Much of this site on ClpS, the ATP-dependent Clp protease adaptor from Armatimonadota, mixes glutamates with aromatic and aliphatic side chains. A binder has to cover nonpolar surface without stripping water from carboxylates and leaving them unpaired. All structures and binding changes here are predictions, and none has been measured.

Target sequence: MPVDVPERVTERPLPTERVPGTGDGDHVVIVFNNDYNTYDEVIAILQAATGCSREEAEMETWEIDHLGRSLVHYGQREECERAAAIIRTIGIRVSVSEL

Starting minibinder, 94 residues: MTKREILKEYLLELRAALIAGDNKEVDAVVKDMEKSRMKGVRFVAAQYRIMVRPAEEKNPGDKKAARLQANRQALAKVSRMIANAEKAEAKMAR

In silico complex, binder last:
């Protein structure tokens, strides 16, 4: 018989969402597939640009290849633009978008 | 609250569920995020679904194992997003 462990499904408060806040919004960096960069090139540039682990970069590279794109970075505009500039050096398409 | 603060609250809930390894709770948090009025929150929920669905389709006979890998990657991404949000907050607090 399952024990009625405190289940968070009904106790989780929803954040307040009346009107989006003011000030700088968060940005994301999305990298898109191409037919000419190797896995190793993409893995290396993702680590260099975002500081992620090799495992994360391998998974993001797999996503780019198999899903067409991957969200590889999130942060303030300046950080996302810097990461995108580094990633673009291998000739891969990168976007920076405000969320 | 700022957009960043609202999204961070959702990210904290998602991280807690991912750390716990509780797929039921992860799904509940993601469903709440999909209902959010903020497109940034819905965007992050959609990214999670994109990671999970193909992994489950690739291994339909072992969805738990397939989901474990997607959740590990999701935890890493969410953790970095939270760290970056906290860094931005510290910068703006000055």
């Amino acid at each position: 018989m399952p024990v009625d462990v405190p289940e968070r499904v009904t106790e989780r408060p929803l954040p307040t969402e009346r009107v989006p806040g003011t000030g700088d919004g968060d940005h994301v960096v999305i990298v898109f597939n191409n037919d000419y960069n190797t896995y190793d090139e993409v893995i290396a540039i993702l680590q260099a640009a975002t500081g992620c682990s090799r495992e994360e970069a391998e998974m993001e590279t797999w996503e780019i290849d198999h899903l067409g794109r991957s969200l590889v970075h999130y942060g303030q505009r300046e950080e996302c633009e810097r990461a995108a500039a580094i990633i673009r050096t291998i000739g891969i398409r990168v976007s920076v978008s405000e969320l | 609250m700022t957009k960043r603060e609202i999204l961070k609250e959702y990210l904290l809930e998602l991280r807690a569920a991912l750390i716990a390894g509780d797929n039921k709770e992860v799904d509940a948090v993601v469903k709440d995020m999909e209902k959010s009025r903020m497109k940034g929150v819905r965007f992050v929920a959609a990214q999670y679904r994109i990671m999970v669905r193909p992994a489950e389709e690739k291994n339909p006979g072992d969805k738990k194992a397939a989901r474990l890998q997607a959740n590990r990657q999701a935890l890493a991404k969410v953790s970095r997003m939270i760290a970056n949000a906290e860094k931005a907050e510290a910068k703006m607090a000055r």

Each variant is built on and compared with the template, meaning the best design so far.

### Variant 1: position 54

Phenylalanine goes in place of Pro54, which rests against target Leu67 from the binder's third helix. Computed binding goes up, and this becomes the template. The ring lies against target Met59 and Trp62, probably burying nonpolar surface that proline cannot reach.

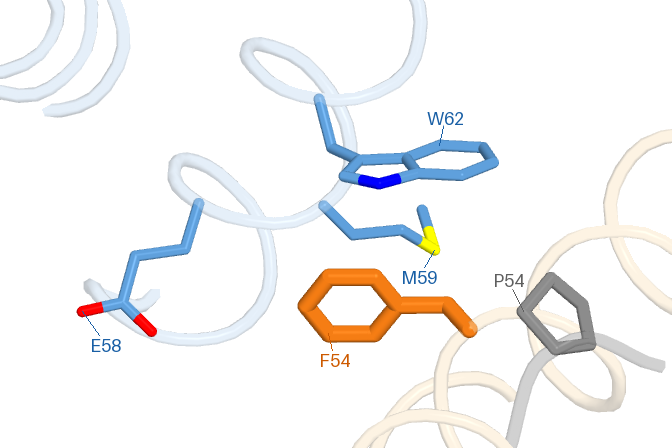
Phenylalanine (orange) in place of Pro54 (gray), with target Glu58, Met59 and Trp62 in blue. Dashes in these pictures mark polar contacts in a single prediction; the text follows the consensus of the predictions, so the two can differ.

### Variant 2: positions 7, 10 and 85

This variant has phenylalanine in place of Leu7, proline in place of Tyr10 and valine in place of Ala85. Leu7 touches target Tyr74, Ala85 grazes it, and Tyr10 contacts target Pro15 and Glu17. The result is a predicted loss. Phe7 and Val85 both meet Tyr74, but Pro10 holds no contact and the pose shifts. Proline may distort helix 1, though its effect is not isolated.

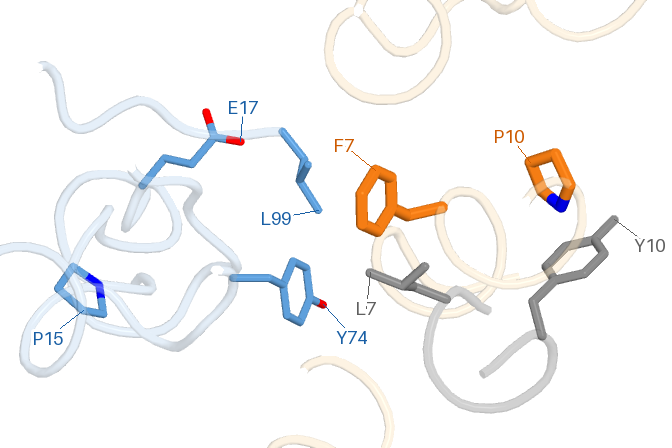
Phenylalanine in place of Leu7 and proline in place of Tyr10, with target Pro15, Glu17, Tyr74 and Leu99.

### Variant 3: position 53

Methionine in place of Arg53 alters a residue that only brushes target Trp62 and Leu67. Computed binding is about level, so the template stays. Met53 finds no lasting partner, and there was apparently little to lose.

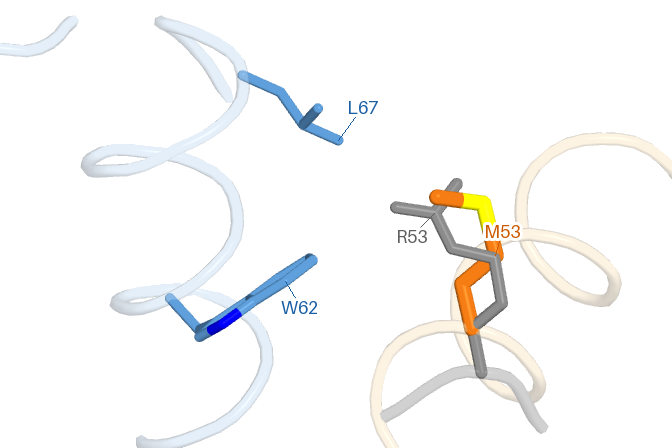
Methionine in place of Arg53, with target Trp62 and Leu67.

### Variant 4: position 47

Gln47, in binder helix 3, hydrogen-bonds to the backbone of target Leu71. With lysine in its place, the design ranks lower. Lys47 keeps that bond, adds one to target Ser70 and pairs with target Glu63. However, binder Lys77 loses its bond to Leu71, and binder Arg80 its salt bridge to target Glu60, suggesting that the added charge competes with its neighbours.

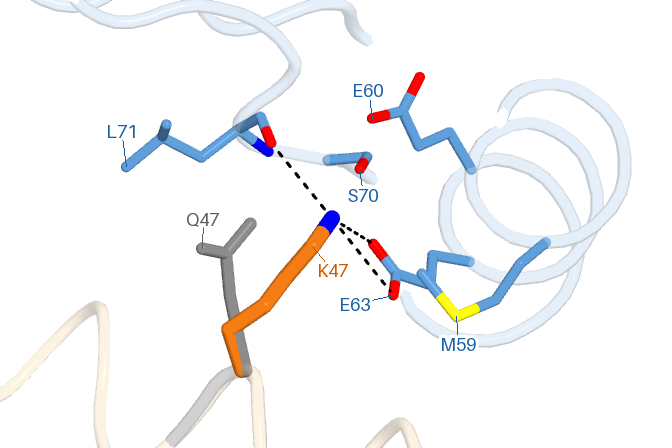
Lysine in place of Gln47, with target Glu60, Glu63, Ser70 and Leu71.

### Variant 5: positions 43, 73 and 80

The swaps are valine in place of Phe43 and asparagine in place of both Gln73 and Arg80. Phe43 touches target Leu71, and Gln73 target Glu55. Arg80 forms salt bridges with target Glu56 and Glu60 and also contacts Cys52, Val72 and His73. Computed binding goes down. The shorter side chains make little or no contact, so lost reach is a likely cause.

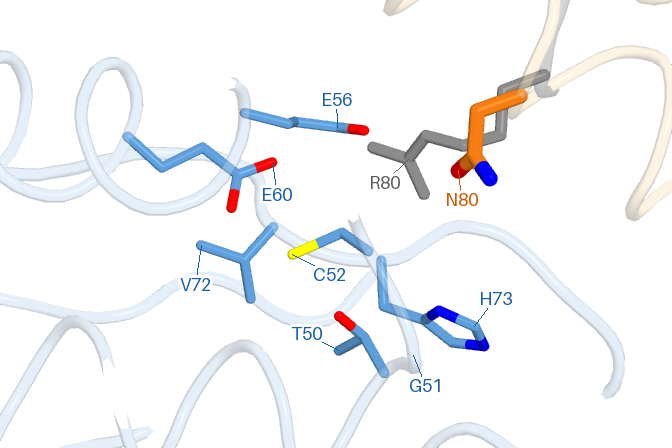
Asparagine in place of Arg80, with target Cys52, Glu56, Glu60, Val72 and His73.

### Variant 6: position 57

Lysine in place of Glu57 reverses a charge lying against target Trp62. The swap is expected to hurt. Lys57 makes no stable contact, and binder Arg72 loses its salt bridge to target Glu55. Extra positive charge seems insufficient by itself, even against an acidic target.

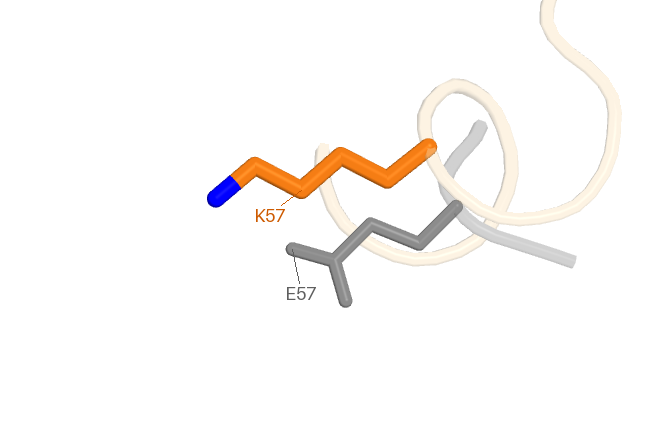
Lysine in place of Glu57, with no target residue near enough to draw.

### Variant 7: positions 37, 43 and 80

Here serine stands in place of Arg37, glutamate in place of Phe43 and lysine in place of Arg80. The originals contact target Glu17, Leu71 and the Glu56/Glu60 pair, respectively. The variant is predicted to bind worse. Ser37 still bonds to Glu17 and Glu43 pairs with target Arg69, but Lys80 bonds only to the backbone of target Thr50. Lysine may be unable to span the partners of arginine's broad guanidinium group.

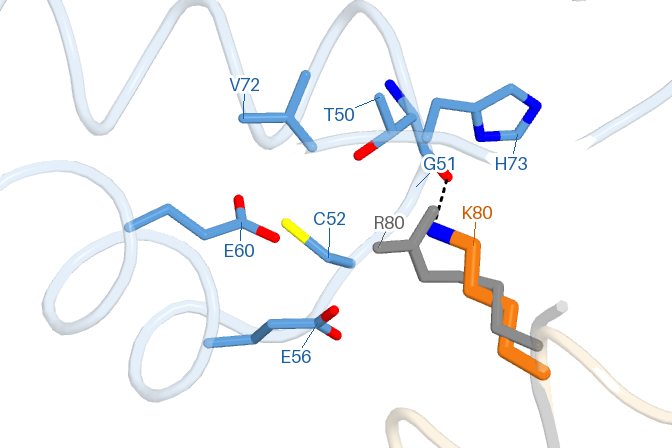
Lysine in place of Arg80, with target Thr50, Glu56, Glu60 and Val72.

### Variant 8: position 91

Near the end of binder helix 4, valine goes in place of Lys91, which skims target Gln76. The ranking hardly moves, and the swap is dropped. Val91 settles against Gln76, a contact perhaps too peripheral to matter.

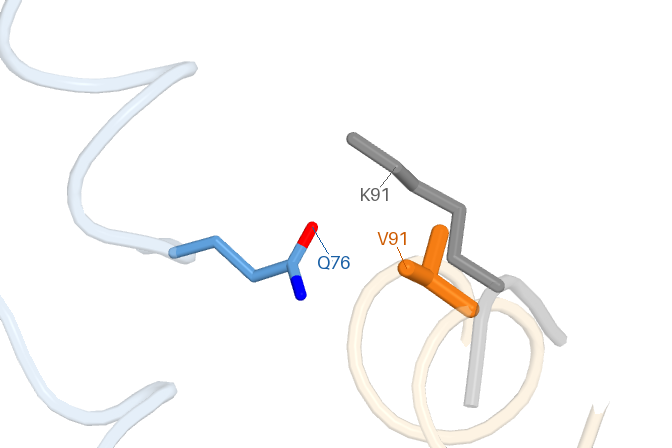
Valine in place of Lys91, with target Gln76.

### Variant 9: positions 10, 80 and 91

Phenylalanine in place of Tyr10 comes with lysine in place of Arg80 and tyrosine in place of Lys91. On the target, Tyr10 bonds to Glu17, Arg80 pairs with Glu56 and Glu60, and Lys91 grazes Gln76. The predicted loss is large. No reliable binding arrangement emerges, so contacts cannot explain it, although Arg80 is again among the residues replaced.

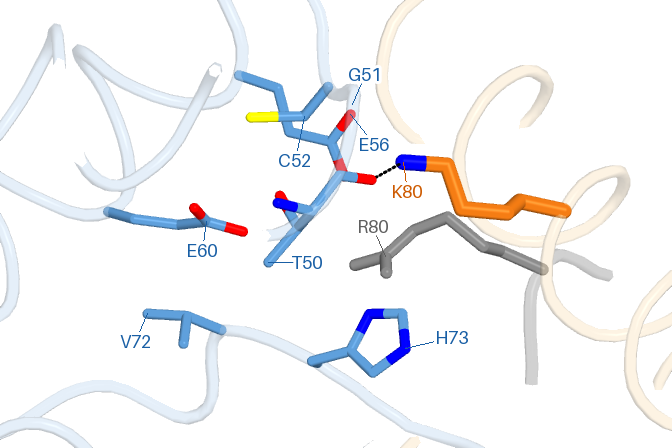
Lysine in place of Arg80, with target Cys52, Glu56, Glu60 and His73.

### Variant 10: position 37

Asparagine in place of Arg37 changes a binder loop residue that hydrogen-bonds to target Glu17. Predicted binding is essentially unchanged, as is the template. Asn37 keeps the bond made through its own backbone, suggesting that the arginine side chain is dispensable.

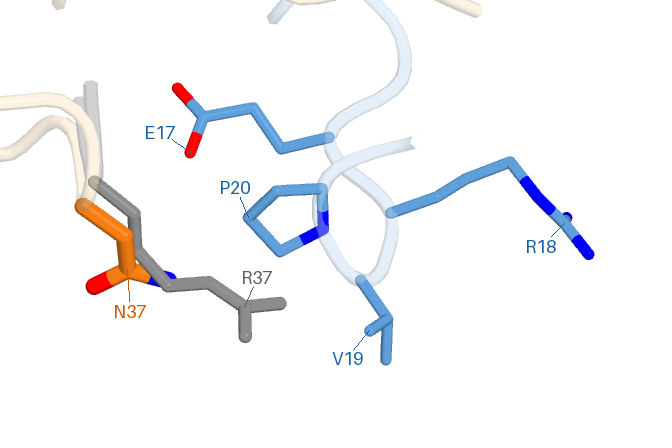
Asparagine in place of Arg37, with target Glu17 through Pro20.

### Variant 11: positions 13, 37 and 88

This one carries histidine in place of Glu13, glutamate in place of Arg37 and methionine in place of Ala88. The originals meet target Arg12, Glu17 and Gln76, respectively. It ranks lower. Met88 spreads over target Asp26 and Tyr74 through Gln76, but His13 and Glu37 largely disengage and the binder shifts. Repulsion between Glu37 and target Glu17 is one possible contributor.

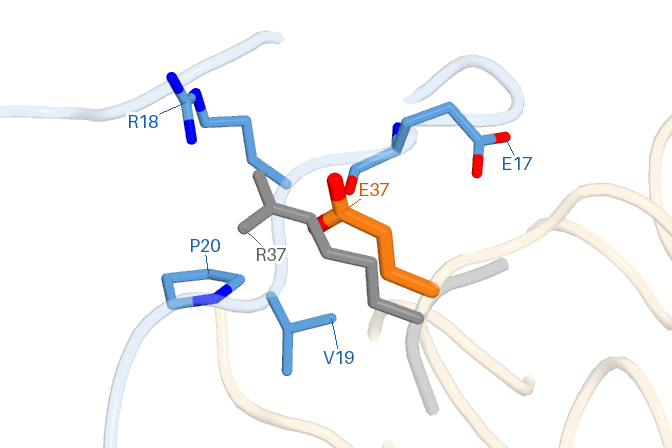
Glutamate in place of Arg37, with target Glu17 through Pro20.

### Variant 12: position 73

Leucine goes in place of Gln73, a helix 4 residue that leans on target Glu55 and bonds to its backbone. The predicted gain is large, making this the new template. Leu73 lies across target Glu55, Glu56 and Met59, while binder Gln47 gains hydrogen bonds to target Glu63 and Ser70. Leucine probably suits the methionine and the glutamates' nonpolar stems, extending the patch covered by binder Phe54.

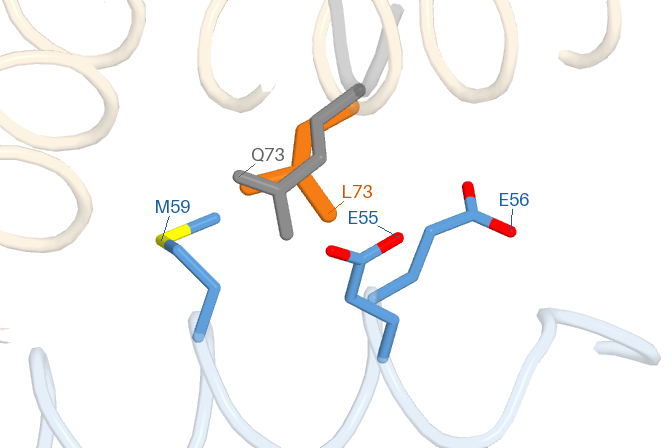
Leucine in place of Gln73, with target Glu55, Glu56 and Met59.

### Variant 13: position 50

Asparagine in place of Ile50 puts a polar group where the binder touches target Trp62, Glu63 and Leu67. Computed binding holds steady, and the template is retained. Asn50 gives up Trp62 but hydrogen-bonds to Glu63, plausibly an even trade.

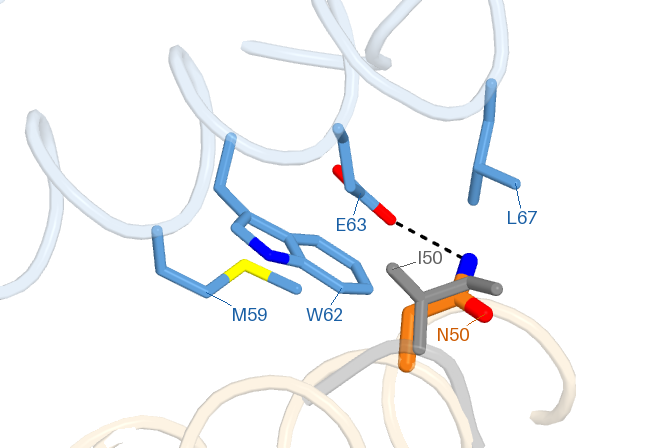
Asparagine in place of Ile50, with target Trp62, Glu63 and Leu67.

### Variant 14: positions 54, 72 and 76

The swaps are tyrosine in place of Phe54, proline in place of Arg72 and leucine in place of Ala76. On the target, Phe54 covers Glu58, Met59 and Trp62, Arg72 pairs with Glu55, and Ala76 touches Glu56. Computed binding goes down sharply. Tyr54 and Leu76 keep most of those contacts, but Pro72 has none and binder Gln47 loses its hydrogen bonds. Proline inside helix 4 is a reasonable suspect, though any of the swaps could contribute.

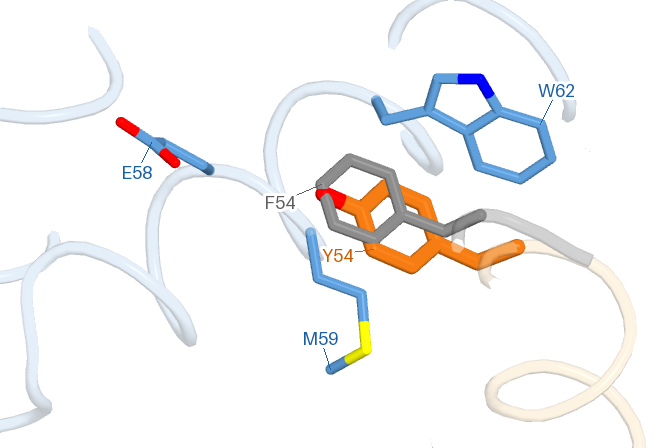
Tyrosine in place of Phe54, with target Glu58, Met59 and Trp62.

### Variant 15: position 92

Aspartate goes in place of Met92, which has no regular partner on the target. The variant ranks alongside the template and does not replace it. Asp92 hydrogen-bonds to target Gln76, perhaps gaining little over bonding to water.

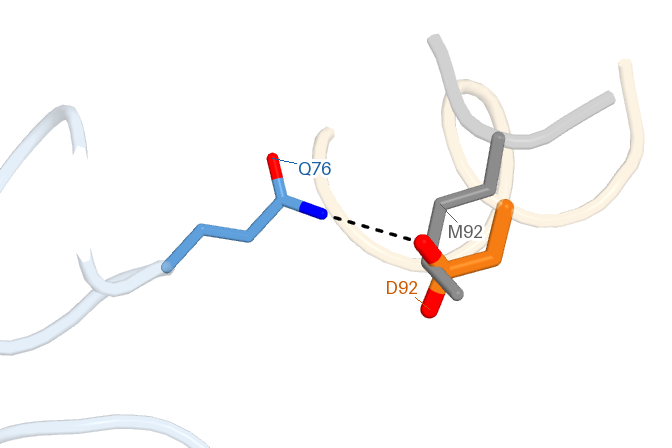
Aspartate in place of Met92, with target Gln76.

### Variant 16: positions 43, 50 and 92

Aspartate in place of Phe43 joins asparagine in place of Ile50 and aspartate in place of Met92. Phe43 sits on target Ile30 and Leu71, Ile50 on target Trp62, Glu63 and Leu67, and Met92 is free. The combination is predicted to bind better and becomes the template.

Asn50 and Asp92 bond to target Glu63 and Gln76, Asp43 scarcely reaches Leu71, and binder Leu7 and Met38 now meet target Leu99. Since the swaps at 50 and 92 are neutral alone, the gain may come from Asp43 or from the swaps acting together.

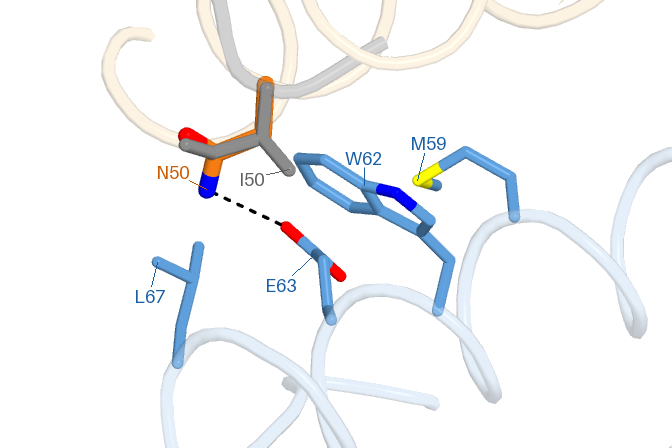
Asparagine in place of Ile50, with target Met59, Trp62, Glu63 and Leu67.

### Variant 17: positions 54, 77 and 92

This variant has leucine in place of Phe54, histidine in place of Lys77 and valine in place of Asp92. On the target, Phe54 covers Glu58, Met59 and Trp62, Lys77 engages Glu56, Glu60 and the Leu71 backbone, and Asp92 bonds to Gln76. It ranks far lower. Leu54 retains Met59 and Trp62, His77 reaches only Glu56, and Val92 disengages. Losing lysine's salt bridge to Glu60 may matter, as may losing the phenyl ring.

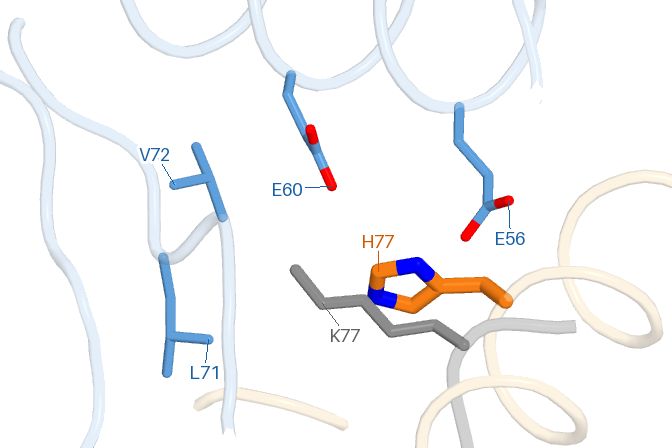
Histidine in place of Lys77, with target Glu56, Glu60, Leu71 and Val72.

### Variant 18: positions 4, 38 and 91

Histidine goes in place of Arg4, tryptophan in place of Met38 and glutamate in place of Lys91. Arg4 pairs with target Asp26, Met38 touches target Leu99, and Lys91 brushes target Gln76 and Glu78. Little change is predicted, and the template stands. His4 touches Asp26 without a salt bridge, Trp38 loses contact and Glu91 stays marginal, so these edge interactions appear to count for little.

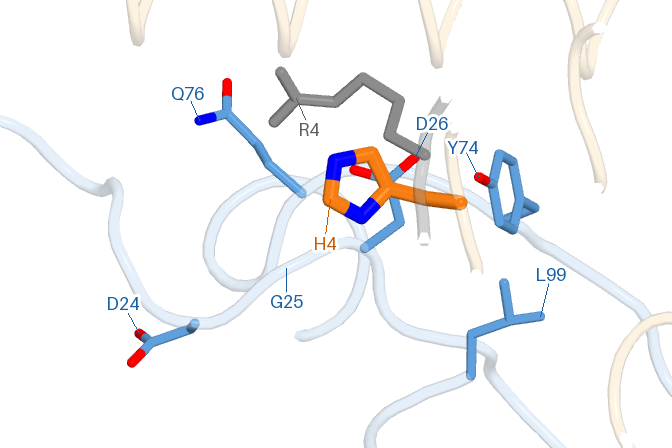
Histidine in place of Arg4, with target Asp26, Tyr74, Gln76 and Leu99.

### Variant 19: positions 9, 10 and 13

Binder helix 1 receives glutamine in place of Glu9, glutamate in place of Tyr10 and leucine in place of Glu13. None of the originals holds a target contact in this template. Computed binding stays about the same, and the swaps are not kept. The replacements are equally unengaged, which probably explains the tolerance.

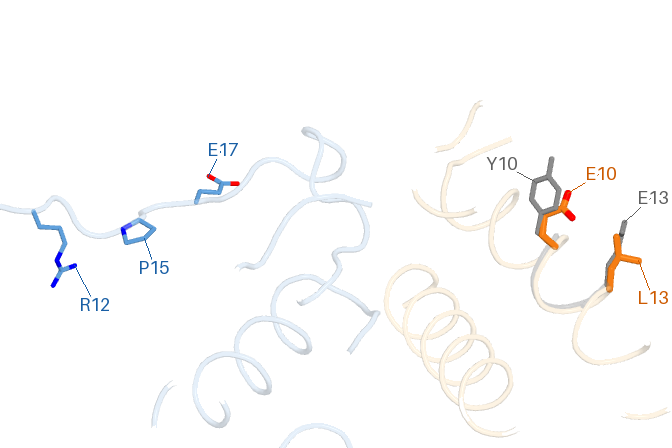
Glutamate in place of Tyr10 and leucine in place of Glu13, with target Arg12, Pro15 and Glu17.

### What the target wants

The best design overall is variant 16, predicted to bind far better than the start. It carries Asp43, Asn50, Phe54, Leu73 and Asp92.

Its sequence: MTKREILKEYLLELRAALIAGDNKEVDAVVKDMEKSRMKGVRDVAAQYRNMVRFAEEKNPGDKKAARLQANRLALAKVSRMIANAEKAEAKDAR

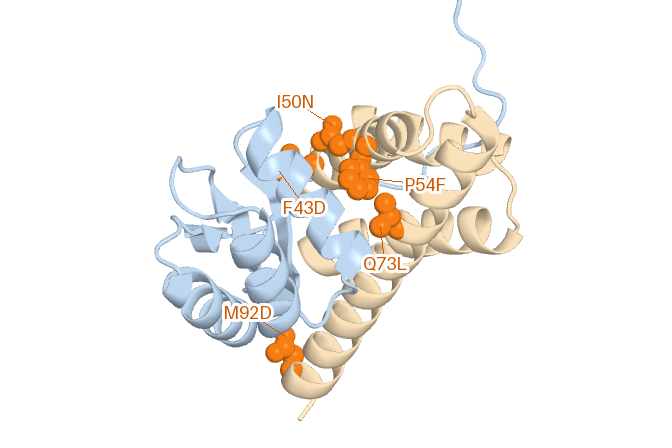
The whole final complex, with the target pale blue, the binder pale orange and side chains that differ from the start as orange spheres.

The predictions most clearly favor nonpolar cover around target Met59: phenylalanine at binder position 54, reaching Trp62, and leucine at 73. Each gives a predicted gain alone.

Around that patch, they favor precisely placed polar groups. Binder Gln47 and Glu57 each rank above lysine. Binder Arg72, Lys77 and Arg80 pair with target Glu55, Glu60 and Glu56, respectively, and look worth keeping, although they are only ever replaced alongside other residues. Binder Asp43, Asn50 and Asp92 are favored as a set, while positions 53 and 91 show some freedom.

The predictions argue against adding positive charge merely because the target is acidic and, less certainly, against putting proline within helices 1 or 4 or shortening the basic side chains that reach the target's glutamates.